# Reshaping a minibinder against a ParB/Sulfiredoxin domain-containing protein

The binder covers a surface near the C-terminus of the target, a ParB/Sulfiredoxin domain-containing protein from Burkholderiaceae. There, an exposed strand edge runs alongside a helix and a neighbouring loop. The 63-residue minibinder pairs its second strand with that edge and spreads side chains over the surroundings.

Target: MMTSKKEEAMQLAAAALDPDMLPRIGRRAPRVAMNAVTDFTGELGKVEKNLADTQQKLALYEGSLPTRKIRPELIRPSRFANRTERSFDDASFVAFKQEIASAGTNVQPIKVRPAADGLFEIVFGHRRHRACLELGIEVLALIQDGMTDKALFEEMSRENELRKDLSAYELALHYKRGIDLKLYKNWSEIAAVLGKTKSLVSRYSALAELPKAVVDSFESPNDIQPKWAEQLRRVIEADAAAVLEAAKSLKGKKMSARAVFESLINRQAEEFTRVNFPAAVWTESTQRITIEIAKTSLSDAEIKALRQFIGSLSNAGSPG

Starting binder: MFRLTEPSPNRLRIEQDAESMRNGSRPKSIDYEEEDGIDYITFVARSGEEYILPVRPTAESLQ

Folding the sequences together gives this model.
């Protein structure tokens, strides 16, 4: 929606270009523009005011992008936007489309650039464009000429970061596409160019580079917290085969995202490893080692020696 | 820290909590080998020191 200042500037510019405001020869007032309006002191004030008003109108348009209604068939999705098509098939999109239908147009303009084939390419606003296309109504769009692929990607990145309905995983995949499409060399360049901290980029790289089996063990990859991705990366680096096997076994078990995460990093969290002997039981998890032994399996001397050994481990480095 | 407790009159329990494991206090390895009906549990400390615990069969089951 345009601000009232922007709307006023557009109306004033249109009025300034209105042919009916231009002097005409032969009207009762053609010289009137010079003589009948002229008052020696008052006319100087009017001229100065008109100049200032005109300069203010031009300043309001400086750096502005033209806004047009465009037939949605003339607008193509960005070749860099892969995930936006999935957001079109959910219940939130249906409600979103109904809001646009009620308003008769997309209230917030999309942004496009001219394409080489005389059409337009979306910079941002894929959901708004798709809704208008499905409704058969024109799309309100800001048009920016001369936009490079890298500039388009950066604008798309900023818009995606403002969306409340995008998960950290979806943002991570978006940044990864920038690398895959060779717009950036690596994640460090993304951090520098887009003004992101190194710690944020590290979390997103960990998310985007999770193995498919690990991602698929979650009911939705959108539930994976960024801080989990770094921990998952660490356990995968330690023993990828074990983690991938665990992830495959969890698929389809209807577990919470936290429970899946904890199962993968704490593969022994509940009863991960249990070794049974006739007279001893060994249980090991990431949090605890427990060995239970029947006292009848040891002599009194061995029990005494065991207590001394365990005691020495508990007091190591602190005899005082 | 390792702890030795007696959860029942006939049982001993050796356990190490998560803080000790996270701080590198866990043994380097804990190994099992059976020979001539005796189960040997070997604790290998981070120093490389070994403690071998021979666990003999008994009528009492811990299962």
């Amino acid at each position: 929606m345009m601000t009232s200042k922007k709307e006023e500037a557009m109306q004033l510019a249109a009025a300034a270009l209105d042919p009916d405001m231009l002097p005409r020869i032969g009207r009762r007032a053609p010289r009137v523009a010079m003589n009948a309006v002229t008052d020696f002191t008052g006319e100087l004030g009017k001229v100065e005011k008109n100049l200032a008003d005109t300069q203010q109108k031009l300043a309001l348009y400086e750096g502005s992008l033209p806004t047009r209604k465009i037939r949605p068939e003339l607008i193509r999705p960005s070749r860099f936007a892969n995930r936006t098509e999935r957001s079109f098939d959910d219940a939130s999109f249906v409600a979103f489309k109904q809001e646009i239908a009620s308003a008769g147009t997309n209230v917030q303009p999309i942004k496009v650039r001219p394409a080489a084939d005389g059409l337009f390419e979306i910079v941002f606003g894929h959901r708004r464009h798709r809704a208008c296309l499905e409704l058969g109504i024109e799309v309100l769009a800001l048009i920016q000429d001369g936009m490079t692929d890298k500039a388009l990607f950066e604008e798309m990145s900023r818009e995606n970061e403002l969306r409340k309905d995008l998960s950290a995983y979806e943002l991570a995949l978006h940044y990864k596409r920038g690398i895959d499409l060779k717009l950036y060399k690596n994640w460090s360049e993304i951090a520098a160019v887009l003004g992101k901290t190194k710690s944020l980029v590290s979390r997103y790289s960990a998310l985007a580079e999770l193995p498919k089996a690990v991602v698929d063990s979650f009911e939705s990859p959108n539930d994976i917290q960024p801080k989990w991705a770094e921990q998952l990366r660490r356990v995968i680096e330690a023993d990828a085969a074990a983690v991938l096997e665990a992830a495959k076994s969890l698929k389809g078990k209807k577990m919470s995202a936290r429970a899946v995460f904890e199962s993968l990093i704490n593969r022994q969290a509940e009863e991960f490893t249990r070794v049974n002997f006739p007279a001893a039981v060994w249980t090991e998890s990431t949090q605890r080692i427990t060995i239970e032994i029947a006292k009848t399996s040891l002599s009194d001397a061995e029990i005494k020696a065991l207590r001394q050994f365990i005691g020495s481990l508990s007091n190591a480095g602190s005899p005082g | 820290m390792f702890r030795l407790t007696e959860p029942s009159p006939n049982r001993l329990r050796i356990e190490q909590d998560a803080e000790s494991m996270r701080n590198g206090s866990r043994p380097k390895s804990i190994d099992y080998e059976e020979e001539d009906g005796i189960d040997y549990i070997t604790f290998v400390a981070r120093s490389g020191e070994e403690y071998i615990l021979p666990v003999r069969p008994t009528a009492e089951s811990l299962q």

All structures and binding changes here are computed predictions, not experimental observations. Residues numbered up to 63 are the binder's, and those from 277 onward are the target's.

## 1. Y51F

Tyr51, on the binder's fifth strand, rests against Leu306 and Phe309 of the target helix. Given Y51F, the model expects improved binding. Phenylalanine keeps both partners and adds Ala305, suggesting that this nonpolar patch prefers a ring without a hydroxyl. The variant becomes the working design.

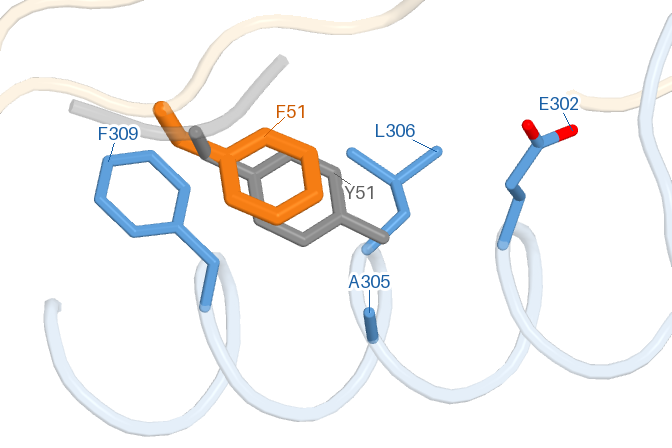
Y51F beside Glu302, Ala305, Leu306 and Phe309, with the old side chain gray, the new one orange and target residues blue. Only one of the repeated predictions is pictured each time, with dashes for its possible hydrogen bonds; a bond that most other predictions lack is treated as absent in the text.

## 2. A18K

Ala18, in a binder loop, touches Gln287 and shares a backbone hydrogen bond with it. The A18K variant's predicted grip is tighter than before. Lysine preserves that bond, stretches along Thr286 to Ile289, forms a salt bridge with Glu284 and hydrogen-bonds to the Ser285 backbone. Its length and positive tip probably reach partners that alanine cannot. A18K is carried forward.

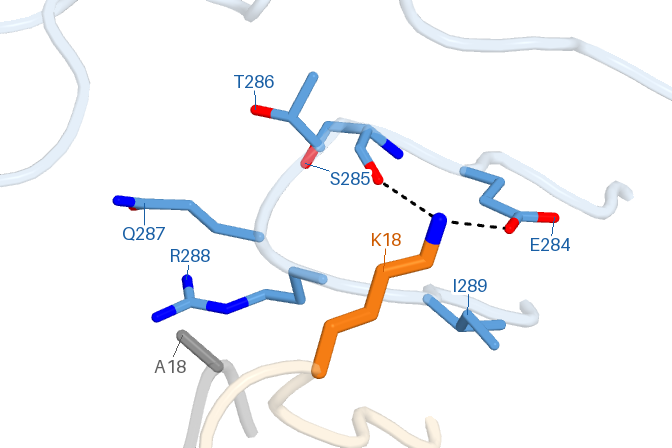
A18K with target residues Glu284 through Ile289.

## 3. E34V

Glu34, on the third strand, has no lasting contact with the target. The sequence containing E34V binds more tightly in the model, and the substitution is kept. Valine only grazes Phe277 and Pro278, while binder Tyr32 gains Ala280 and Asp39 shifts from Phe277 to Pro278. The benefit may be indirect, since valine suits strands and could help its neighbours settle.

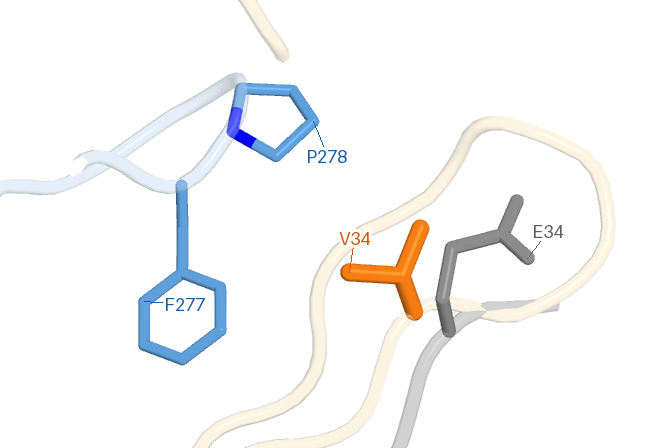
E34V near target Phe277 and Pro278.

## 4. F2L/Q16F

Phe2, on the first strand, lies against Ile310 and Leu313, while Gln16, on the second, pairs its backbone with Ile289. Given F2L/Q16F, predicted binding improves. Leucine retains both helix contacts, and phenylalanine adds side-chain packing against Ile289. Extra nonpolar burial may help, but neither substitution can take the credit alone. Both enter the working design.

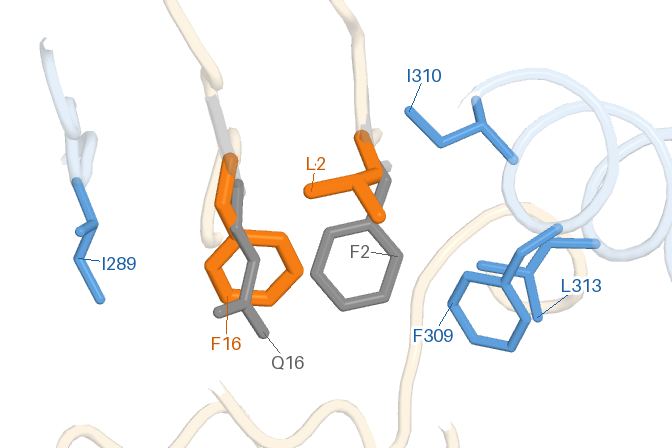
F2L/Q16F with target Ile289, Phe309, Ile310 and Leu313.

## 5. L2V

Leu2 now covers Ile310 and Leu313. The L2V variant's modelled grip is looser than before. Valine touches the same residues, so the contacts alone do not explain the loss, although a shorter side chain may fill the space less well. Leucine stays.

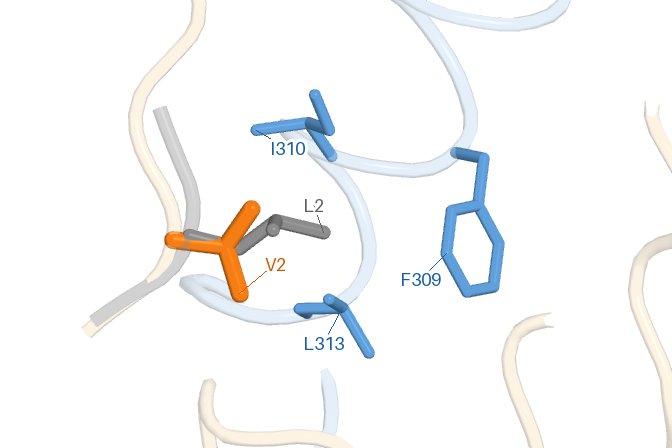
L2V beside target Phe309, Ile310 and Leu313.

## 6. L12R

Leu12, on the second strand, bonds to the Ile293 backbone and leans on Lys295 and Ile303. The sequence containing L12R is predicted to bind about as tightly. Arginine keeps these contacts and adds packing with Ile293, but brings positive charge near Lys295 and Arg307, and binder Glu6 loses its salt bridge to Lys295. Gains and costs may cancel, and Leu12 remains.

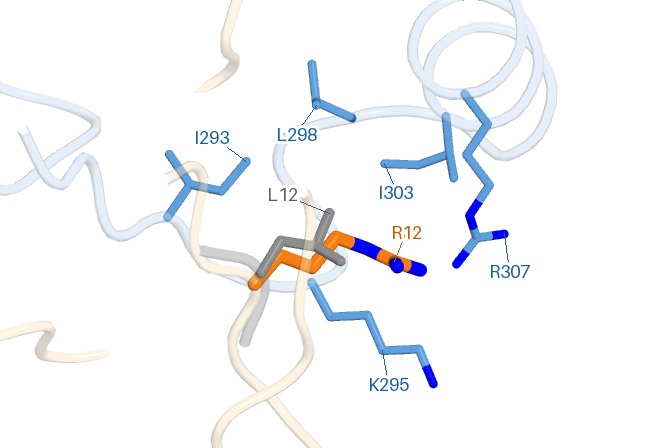
L12R among target Ile293, Lys295, Leu298, Ile303 and Arg307.

## 7. R11F

Arg11, also on the second strand, only brushes Ile293, Ala294 and Lys295. Given R11F, the model expects essentially unaltered binding. The ring settles against Ile293 and Ala294, but binder Asp17 loses its salt bridge to Arg288. The added packing seems to bring no net benefit, and R11F is set aside.

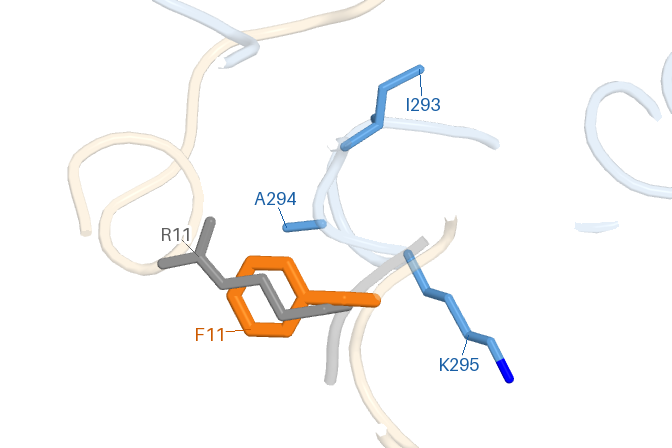
R11F beside target Ile293, Ala294 and Lys295.

## 8. P27I

Pro27, in a loop, touches Leu313. The P27I variant's computed grip is about the same as before. Isoleucine also reaches Phe309, but contacts made by binder Asp17 and Thr58 are lost, perhaps offsetting the gain. Proline is retained.

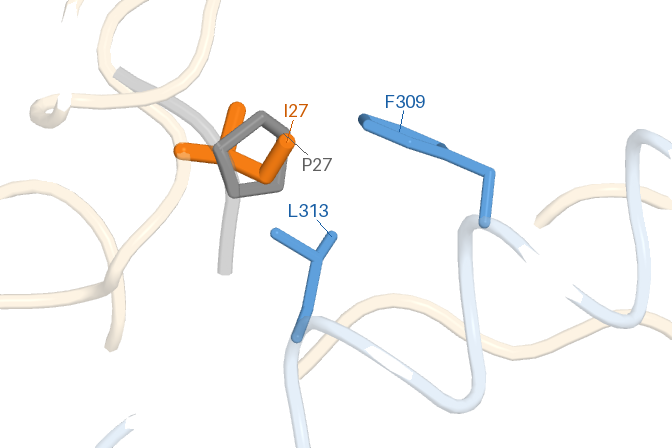
P27I with target Phe309 and Leu313.

## 9. F16M

Phe16 meets Ile289 through both backbone and side chain. The sequence containing F16M binds with similar predicted tightness. Methionine keeps the backbone bond without the packing, which suggests that the ring is not essential. The working design keeps Phe16.

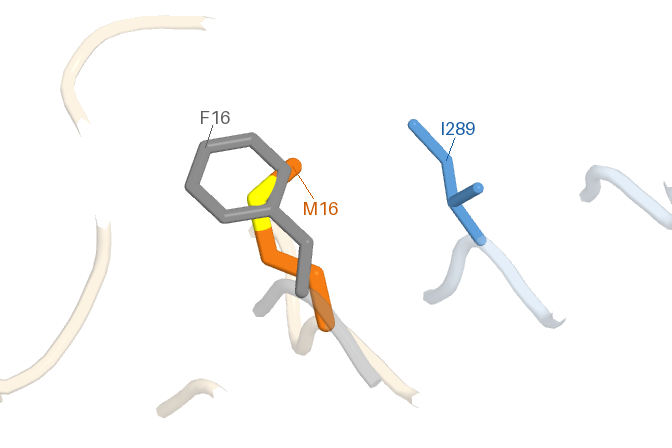
F16M next to target Ile289.

## 10. S61D

Ser61, in the binder's tail, touches Ala279 and hydrogen-bonds to Ser297. Given S61D, the model expects little change in binding. Aspartate loses the bond and merely skims Pro278, Ala279 and Ser297, so serine's contacts probably contribute little. The substitution is not adopted.

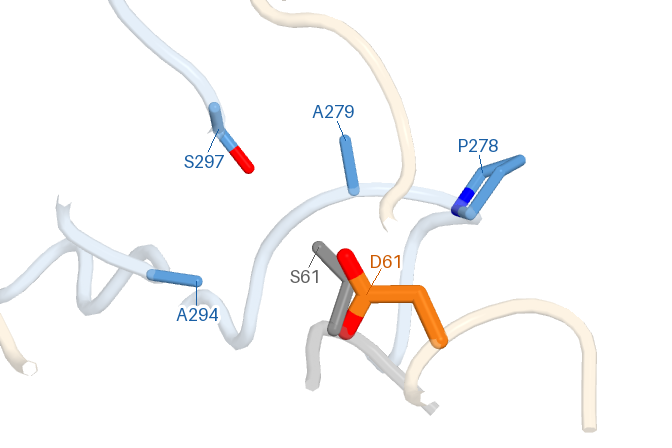
S61D near target Pro278, Ala279, Ala294 and Ser297.

## 11. R22H

Arg22 sits in a loop without a stable target partner. The R22H variant's predicted grip is no tighter or looser than before. Histidine finds no partner either, as fits a position outside the interface. Arg22 stays.

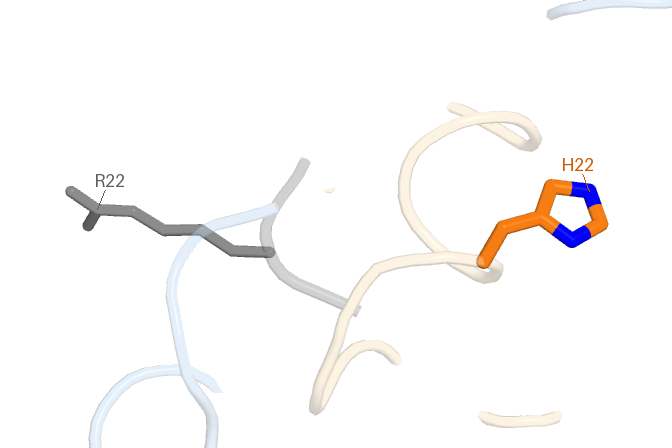
R22H, with the old binder laid onto the new pose and no target residue near enough to draw.

## 12. R11F/D31K

Arg11 lightly touches Ile293 through Lys295, and Asp31, on the third strand, makes no persistent target contact. The sequence containing R11F/D31K binds about as tightly as the working design in the model. Phe11 again meets Ile293 and Ala294, while Lys31 stays clear of the target. Because R11F alone behaves similarly, the charge reversal appears neutral. Neither is kept.

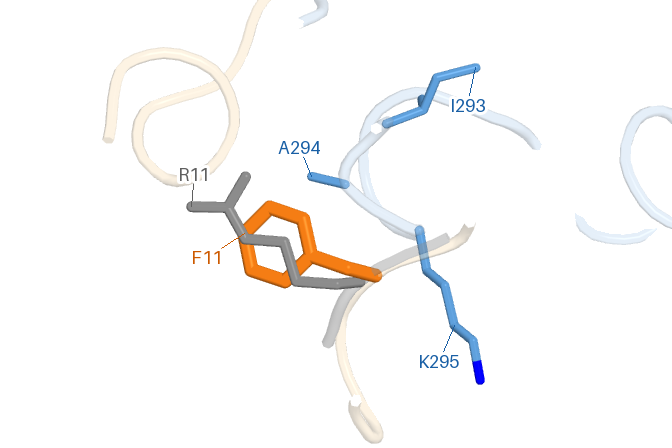
The R11F substitution of this pair, with target Ile293, Ala294 and Lys295.

## 13. Y32E

Tyr32, on the third strand, nestles against Phe277, Ala280 and Trp282. Given Y32E, the model expects greatly diminished binding. Glutamate holds none of these contacts, probably because a smaller, charged side chain cannot replace a broad ring on a nonpolar, aromatic surface. Tyrosine stays.

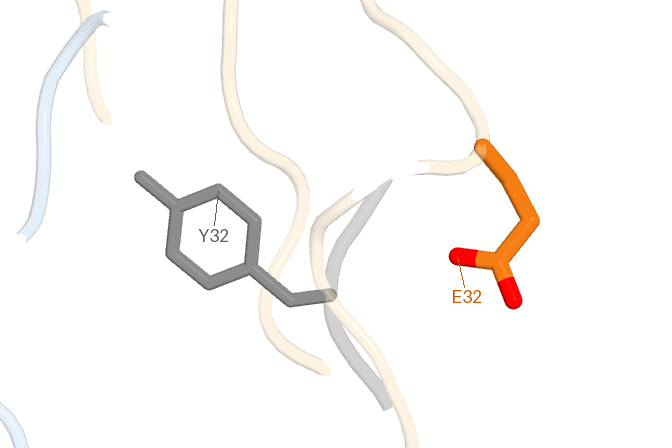
Y32E, with the old binder overlaid on the new pose and no target residue within drawing range.

## 14. L62A

Leu62, in the tail, makes only glancing contact with Pro278 in the working design. The L62A variant's modelled grip is about unchanged. Alanine loses even that touch, suggesting that little depends on it. Leu62 is retained.

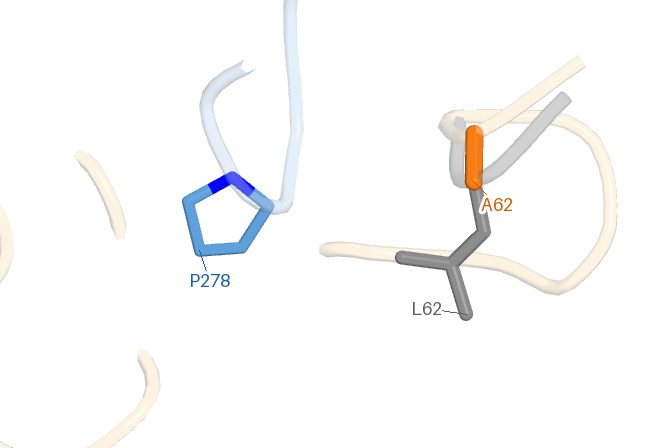
L62A near target Pro278.

## 15. R13H

Arg13, on the second strand, lies across Thr290 and forms a salt bridge with Glu292. The sequence containing R13H is predicted to bind with much the same tightness. Histidine touches both residues without the salt bridge, which may be worth little because such pairs compete with water. R13H is not carried forward.

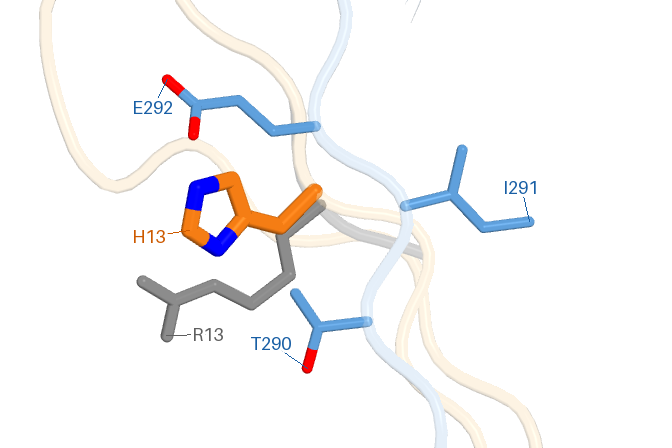
R13H beside target Thr290, Ile291 and Glu292.

## The resulting design

The best design carries F2L/Q16F/A18K/E34V/Y51F. Its predicted binding is far better than the starting binder's, and its interface is modelled with confidence.

Final binder: MLRLTEPSPNRLRIEFDKESMRNGSRPKSIDYEVEDGIDYITFVARSGEEFILPVRPTAESLQ

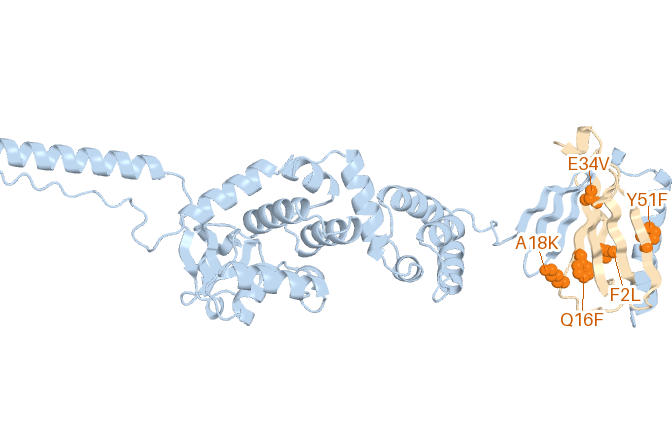
The whole final complex, with the target pale blue, the binder pale orange and side chains that differ from the start as orange spheres.

## What this target wants from a binder

The predictions favor a binder that pairs its backbone with the target strand, here through positions 12, 14 and 16, and covers the nonpolar patches on either side. On one side, Tyr32 supplies a large ring for Phe277, Ala280 and Trp282, with valine preferred to glutamate at nearby position 34. On the other, the helix favors phenylalanine over tyrosine at 51 and leucine over valine at 2. Position 18 favors a long, positive side chain that reaches Glu284.

The changes to avoid are shortening Leu2 to valine and, above all, trading the Tyr32 ring for an acid. Positions 11, 12, 13, 16, 22, 27, 31, 61 and 62 tolerate the alternatives tried, but an extra contact there does not by itself improve predicted binding.